# Side-chain swaps in a nanobody against pyrimidine/purine nucleoside phosphorylase

This site on pyrimidine/purine nucleoside phosphorylase posed a mixed chemical problem. Its strands and loops placed aromatic rings among lysines, carboxylates and backbone groups, so a binder had to cover greasy surface without stranding polar atoms. All structures and binding outcomes here were computed, not measured.

Target: MSTQFDQVSVIKKANIYFDGKCVSHSVLFADGTKKTIGVIFPSTLKFNTGAAEIMELNAGKCRIRLAGATDWETYEGGQQFNVPANSSFDIETIDTLDYVCHFV

Starting nanobody, numbered sequentially rather than by an antibody scheme: EVQLVESGGGLVQPGGSLRLSCAASGFTFDYNYDIGWVRRAPGKGEELVARIFPGSGYTSYADSVKGRFTISADISKNTAYLQMNSLRVEDTAVYYCAKLWISPDPDAYGYDYWGQGTLVTVSS

Co-folded model of the target and the binder:
């Protein structure tokens, strides 16, 4: 898996979520697609989705519970998880996450 | 009970200014959501014109209002504001204050609550 994006535009203003518990930057590709790269610090947060997402974890550890699920699933660096469009997920971050969010 | 109460709408001439207020009750501005201003005009869909994350003051705007509208929040008064300058006839709409959910996509948005709205009419 590539460790870098080449020839992209990065939006200088940071995206700050949940009073700084999650921070990202938007990355714009030549073909018009957008991704975010970011960090989530230890916390328990809820995110909603518009488009479906793939959360690719470079480092850290968390537990995820998708909307409608009763059980948590554990993920760590080197793994990824999918979130349906127009849905939500709870995330308990145990070790600071380093991630890429892909919009499908 | 969660409530968002908008005020400050009215009739204004093109080029004029208005300041809208959104008083929140039943929750406090904090780090779990954004506050936004959404407008609806007759025969048109809804448009999110401005949003603010009250904790950090981070803001974003629709291209149609960028440079003319400014959103702000006063956490101590649990109130958000929309300063509208250089108003145009196409800004005529009912303006709603909304409590927004948070997404990993900073451009995605959805609403938990809307107020009843305040009418802004821009007309000669």
């Amino acid at each position: 898996m590539s460790t870098q994006f080449d020839q992209v535009s990065v939006i200088k203003k940071a995206n700050i979520y949940f009073d700084g518990k999650c921070v990202s930057h938007s990355v714009l590709f030549a073909d018009g697609t957008k991704k975010t790269i970011g960090v989530i610090f230890p916390s328990t947060l809820k995110f909603n989705t518009g488009a479906a997402e793939i959360m690719e974890l470079n480092a850290g550890k968390c537990r995820i519970r998708l909307a409608g699920a009763t059980d948590w699933e554990t993920y760590e660096g080197g793994q990824q998880f999918n979130v349906p469009a127009n849905s939500s997920f709870d995330i308990e971050t145990i070790d600071t996450l380093d991630y890429v969010c892909h919009f499908v | 009970e969660v409530q968002l109460v908008e005020s400050g709408g009215g009739l204004v001439q093109p080029g004029g200014s208005l300041r809208l207020s959104c008083a929140a009750s039943g929750f406090t501005f904090d780090y779990n959501y954004d506050i936004g201003w959404v407008r609806r005009a007759p025969g048109k869909g809804e448009e999110l014109v401005a949003r603010i994350f009250p904790g950090s003051g981070y803001t974003s705007y629709a291209d149609s209002v960028k440079g003319r509208f400014t959103i702000s929040a006063d956490i101590s008064k649990n109130t958000a504001y929309l300063q509208m300058n250089s108003l145009r006839v196409e800004d005529t709409a009912v303006y709603y204050c909304a409590k927004l959910w948070i997404s990993p996509d900073p451009d995605a948005y959805g609403y938990d609550y809307w107020g009843q709205g305040t009418l802004v009419t821009v007309s000669s």

At the start, the binder's CDR3 loop made most of the contacts, through W101 to D107, while its F53 reached the target from CDR2.

## F53->R + G55->L

Set against the starting design, F53->R + G55->L was predicted to bind far worse. Binder F53 had rested on target Y17, F18 and D19, while G55 made no lasting contact. The variant could not be placed reliably, leaving its new contacts unknown.

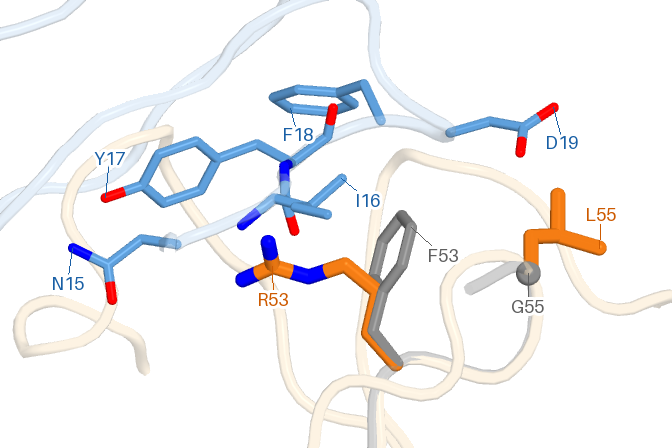
F53->R + G55->L overlaid on the earlier pose near target Y17, F18 and D19, with old side chains gray, new ones orange and target residues blue. Each close-up shows one of several predicted models, with close polar atoms joined by dashes; the text follows the consensus of the predictions, so the two can differ.

## F53->R + I102->R + S103->D + D105->R

Between F53->R + I102->R + S103->D + D105->R and the start, predictions strongly favored the start. Binder I102 had lain among target aromatics, and D105 had formed a salt bridge with target K34. No dependable pose emerged; positive charge plausibly suited neither place.

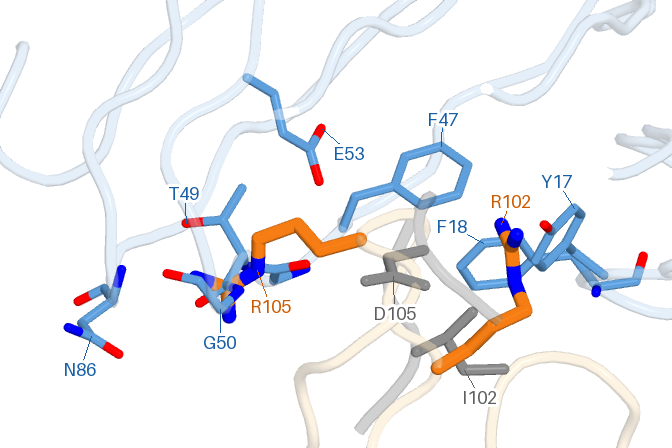
I102->R + D105->R overlaid near target Y17, F18 and F47.

## I102->W + S103->L

Introducing I102->W + S103->L greatly loosened predicted binding. Binder S103 had hydrogen-bonded to the backbone of target N48, which a leucine side chain cannot do. Tryptophan may also have crowded the site, though the geometry was uncertain.

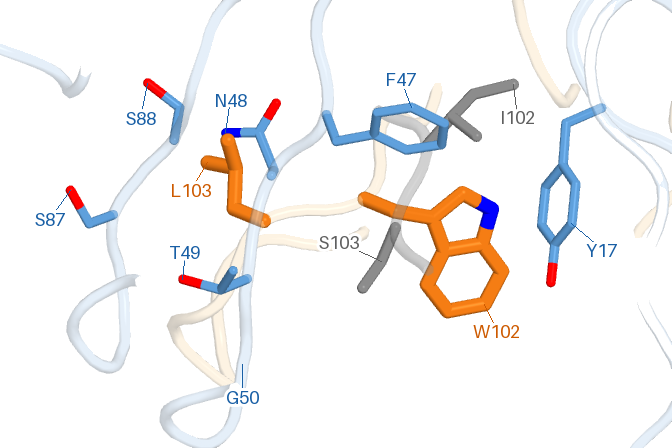
I102->W + S103->L overlaid near target Y17, F47 and N48.

## N32->W + G55->S + S103->F + P104->Y

The N32->W + G55->S + S103->F + P104->Y variant was computed to bind worse than the start. Binder P104 had nestled against target F47, E53 and F89. Bulky rings may have fitted poorly in CDR3, but no trustworthy pose confirmed this.

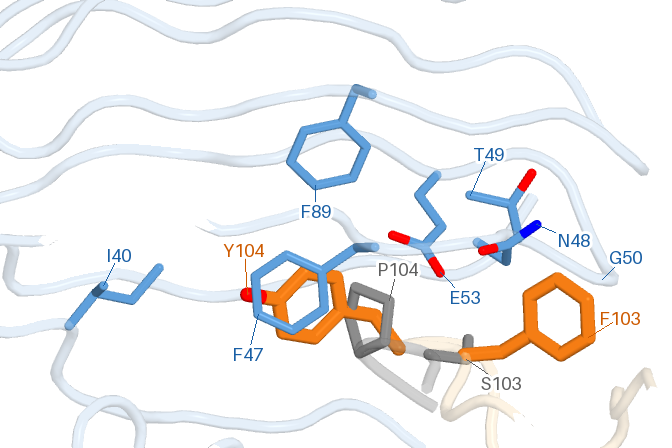
S103->F + P104->Y overlaid near target F47, N48 and F89.

## Y58->V + W101->L

With Y58->V + W101->L, the predicted advantage stayed with the start. Binder W101 had leaned on target N48, whereas Y58 had no steady partner. The variant's placement was unclear, and either lost ring could have mattered.

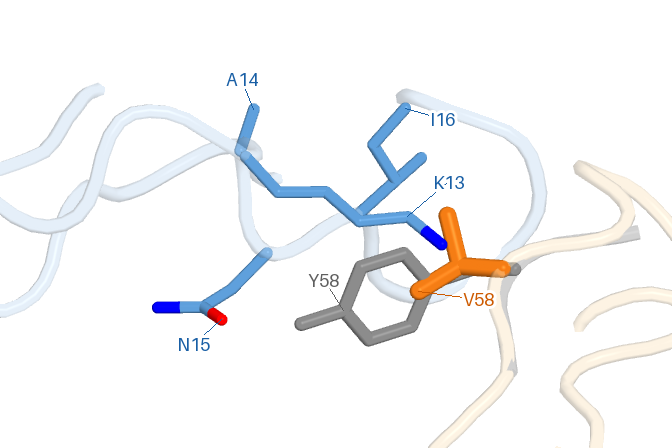
Y58->V overlaid near target K13, A14 and I16.

## N32->S + Y58->N + T59->A + S103->L

Built into the start, N32->S + Y58->N + T59->A + S103->L sharply weakened modelled binding. No convincing complex resulted. Of these binder residues only S103 had been firmly engaged, making its lost hydroxyl the likeliest suspect.

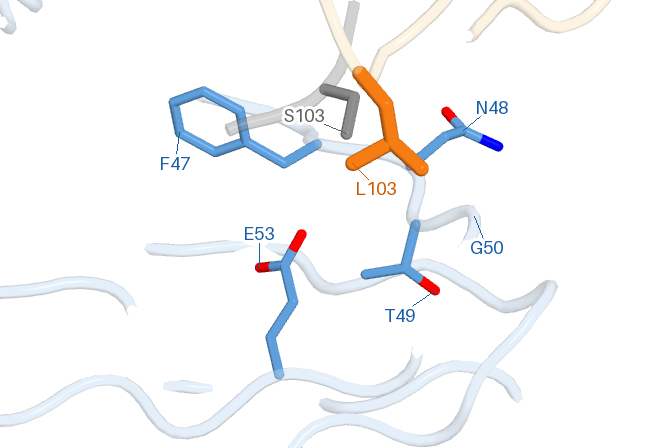
S103->L overlaid near target F47, N48 and T49.

## P104->R + P106->G

Compared with the start, P104->R + P106->G was far inferior in predicted binding. Binder P106 had sat against target N15 and T36. Proline restricts the backbone, so removing both may have slackened the loop, whose new position was unresolved.

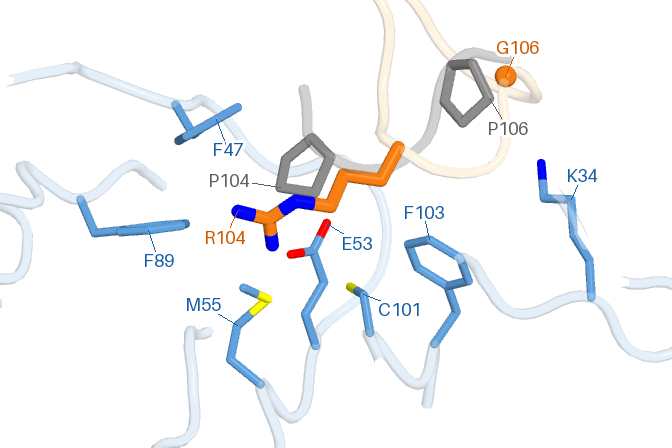
P104->R + P106->G overlaid near target K34, F47 and E53.

## Y31->S + S103->M

For Y31->S + S103->M, the computed advantage lay heavily with the start. Binder Y31 had only grazed target F18 and K21, while methionine lacked serine's hydroxyl for bonding to target N48. The variant found no clear docking position.

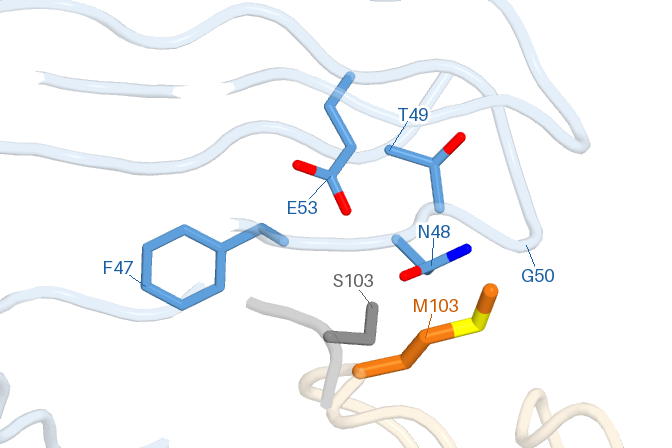
S103->M overlaid near target N48, T49 and G50.

## F53->L + T59->L + I102->Y + P104->E

The swaps F53->L + T59->L + I102->Y + P104->E loosened predicted binding. Glutamate at binder position 104 might have been repelled by target E53, but the pose was too doubtful to assign a cause.

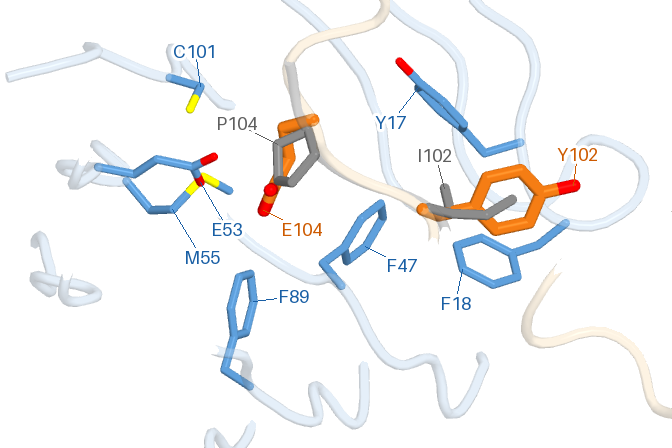
I102->Y + P104->E beside target Y17, F47 and E53.

## S103->N + D107->E

Against the start, S103->N + D107->E was expected to bind much more weakly. Binder D107 had paired with target K34. Both swaps kept polarity but added length, suggesting that reach mattered, although no reliable structure showed it.

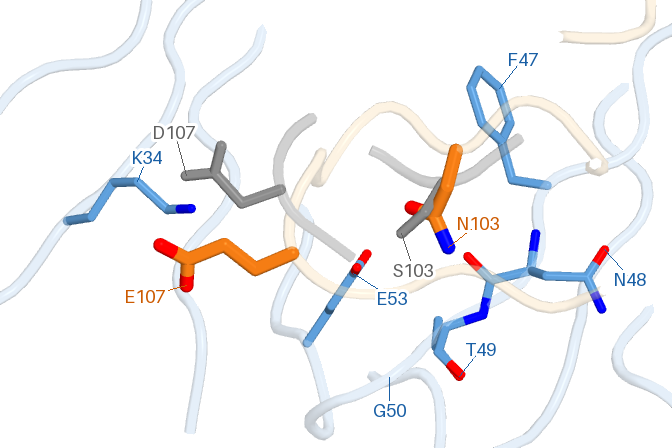
S103->N + D107->E overlaid near target K34 and N48.

## N32->E + S103->Q

Between N32->E + S103->Q and the start, predicted binding favored the start by a wide margin. Binder N32 had merely brushed target F18. The new contacts were undetermined, but glutamine may have been too long to reproduce serine's hydrogen bond.

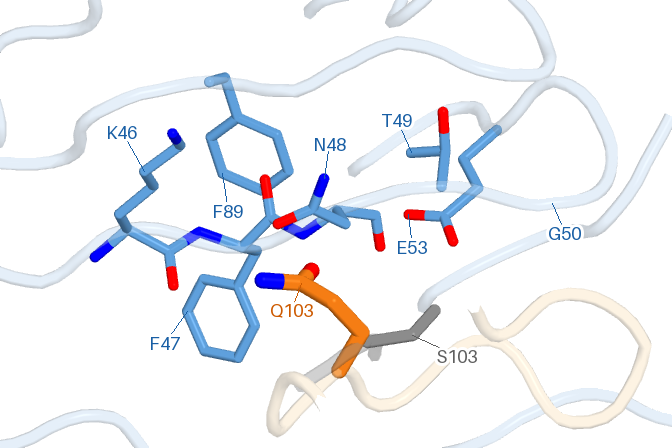
S103->Q overlaid near target F47, N48 and T49.

## Y31->R + F53->N + P106->S + D107->Y

Making Y31->R + F53->N + P106->S + D107->Y greatly reduced predicted binding. The binder gave up an aromatic ring, a rigid proline and a carboxylate facing target K34. Their effects could not be separated, and no credible pose remained.

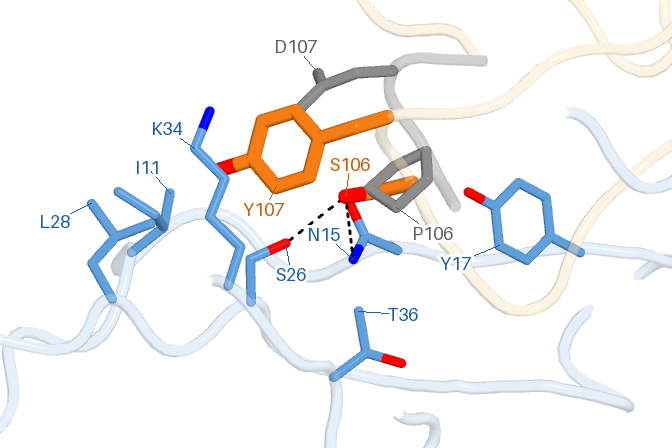
P106->S + D107->Y beside target N15, K34 and T36.

## F53->Y + Y58->H + D105->E + P106->I

The F53->Y + Y58->H + D105->E + P106->I variant was modelled as binding far worse than the start. Binder D105 had met target K34 and F103. A longer acid or the missing proline may have disturbed that fit, though the new arrangement was uncertain.

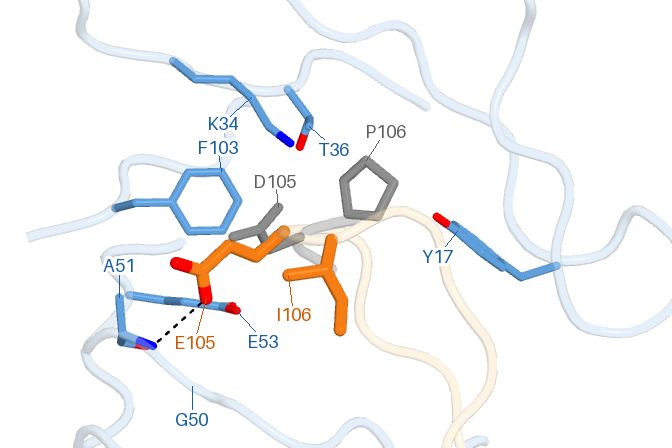
D105->E + P106->I beside target K34, T36 and F103.

## N32->D + F53->D + T59->D + P104->V

With N32->D + F53->D + T59->D + P104->V, the predicted advantage went to the variant, which became the best design so far. Binder D53 traded ring packing for a hydrogen bond to the backbone of target D19. Previously unengaged, binder position 59 gained a salt bridge and a backbone hydrogen bond with target K13, and its neighbor Y58 now touched target I16 and bonded to the A14 backbone.

Binder V104 retained target Y17 and F47 but exchanged E53 and F89 for M55, Y99 and C101. Binder D32 still only skimmed target F18. The broader CDR2 contact plausibly helped, but no swap was isolated.

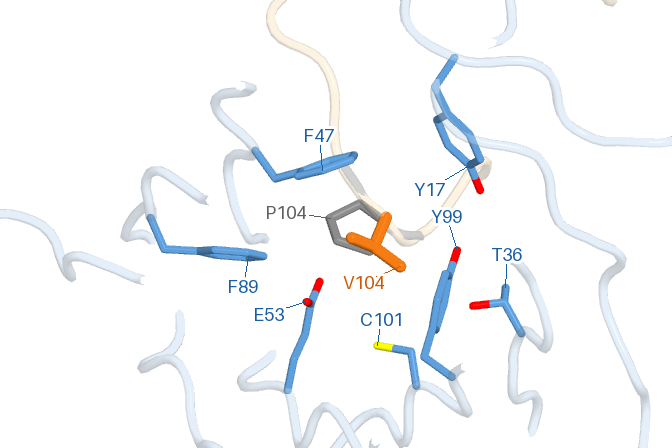
P104->V beside target Y17, F47, Y99 and C101.

## Y31->F + S56->T + I102->V + S103->G

Added to the best design so far, Y31->F + S56->T + I102->V + S103->G severely loosened predicted binding. Binder Y31 and S56 had bordered target D19. No firm pose emerged, but valine offered the target's aromatics less surface, and glycine had no side chain to reach target N48.

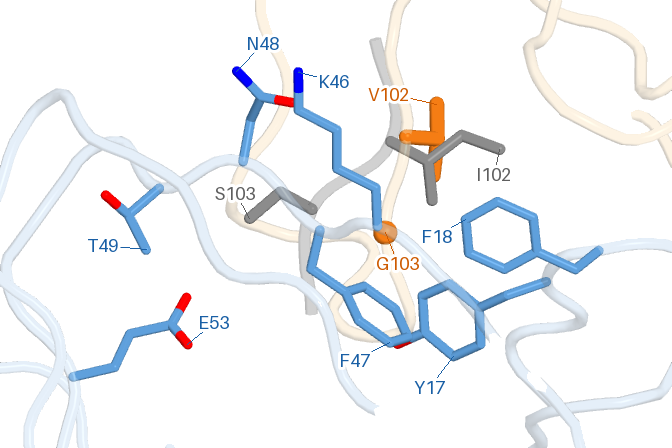
I102->V + S103->G overlaid near target Y17, F47 and N48.

## D32->N

Set against the best design so far, D32->N was predicted to bind better and was carried forward. Binder position 32, now asparagine again, touched target F18 only lightly either way, so its own contacts did not explain the gain. Elsewhere, binder S56 settled against target D19.

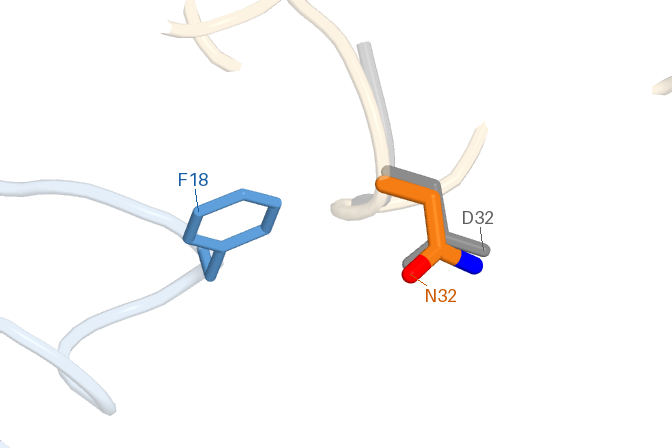
D32->N beside target F18.

## V104->R

Between V104->R and the best design so far, predicted binding strongly favored keeping valine. Arginine preserved valine's contacts, reached target E53, F89 and F103, and hydrogen-bonded to target Y99, while binder Y31 lost touch with target K21. Burying a large charged group among mostly nonpolar residues probably cost more than the added contacts repaid.

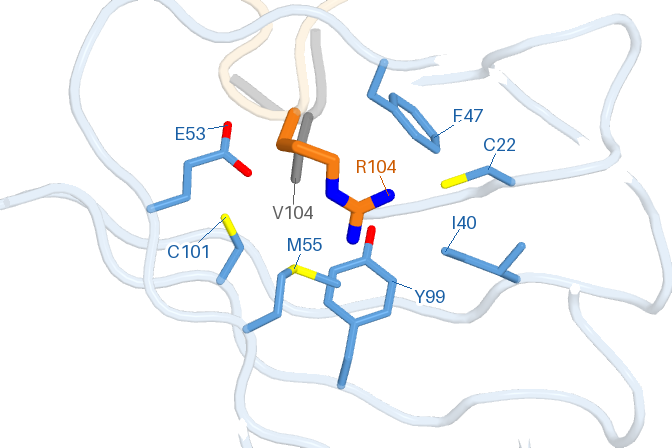
V104->R beside target F47, E53, M55 and Y99.

## Y58->V + I102->M + S103->P + V104->A

Introducing Y58->V + I102->M + S103->P + V104->A greatly weakened computed binding. Every replaced residue had been engaged, including binder Y58 against target K13, A14 and I16. The variant could not be positioned with confidence; lost packing and the missing hydroxyl may both have contributed.

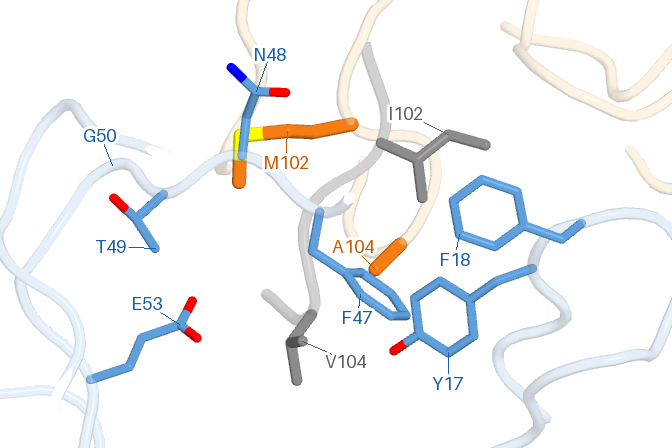
I102->M + V104->A overlaid near target Y17, F18 and F47.

## V104->P + Y111->A

Compared with the best design so far, V104->P + Y111->A was superior in predicted binding and was kept. Binder P104 retained the backbone hydrogen bond to target Y17 and again lay against F47, E53 and F89. Binder position 111 had no steady target contact before or after. Proline may have stiffened the loop, but an indirect effect of alanine was also possible.

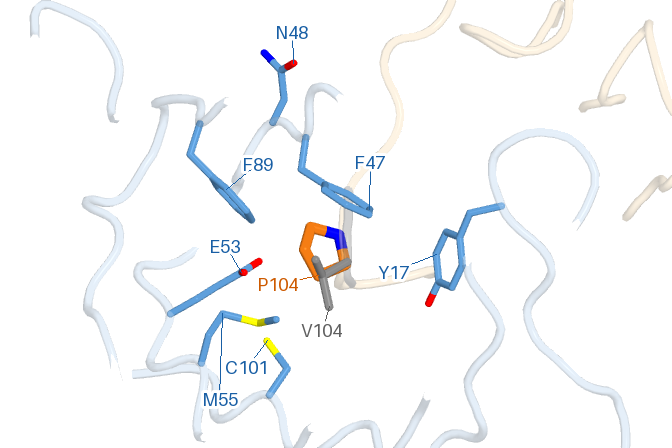
V104->P beside target Y17, F47, E53 and F89.

## The resulting design

Best design overall: EVQLVESGGGLVQPGGSLRLSCAASGFTFDYNYDIGWVRRAPGKGEELVARIDPGSGYDSYADSVKGRFTISADISKNTAYLQMNSLRVEDTAVYYCAKLWISPDPDAYGADYWGQGTLVTVSS

It differed from the start by F53->D + T59->D + Y111->A and was predicted to bind far better, with a confidently modelled interface.

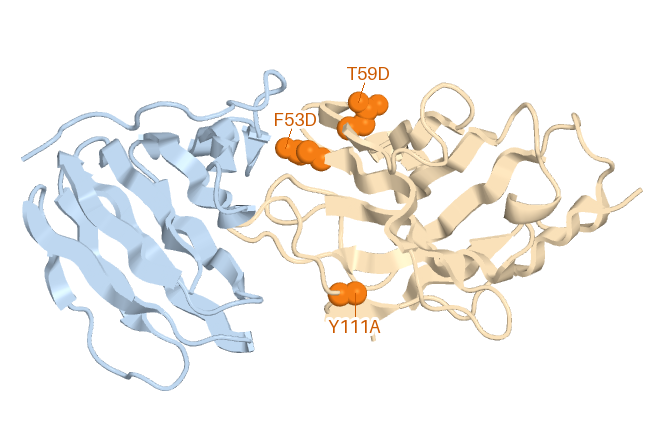
The final complex, target pale blue and binder pale orange, with side chains differing from the start as orange spheres.

## What the target wanted from a binder

The predictions favored a closely fitted CDR3: W101 against target N48, a branched hydrophobic I102 among target Y17, F18 and F47, and a small hydroxyl at S103 for the target's N48 backbone. Binder position 104 suited compact, nonpolar proline or valine, while the short acids D105 and D107 flanked P106 and paired with target K34.

In CDR2, the favored combination set D53 and S56 by target D19, an aromatic Y58 on target K13 and I16, and D59 by K13. The need for negative charge there was unproven: in the final model, binder D53 lay near the like charge of target D19, and D59 kept only its backbone hydrogen bond.

The clearest thing to avoid was arginine at binder position 104. Every variant replacing binder W101, I102, S103, D105, P106 or D107 was also predicted to bind worse, although those swaps always came with others.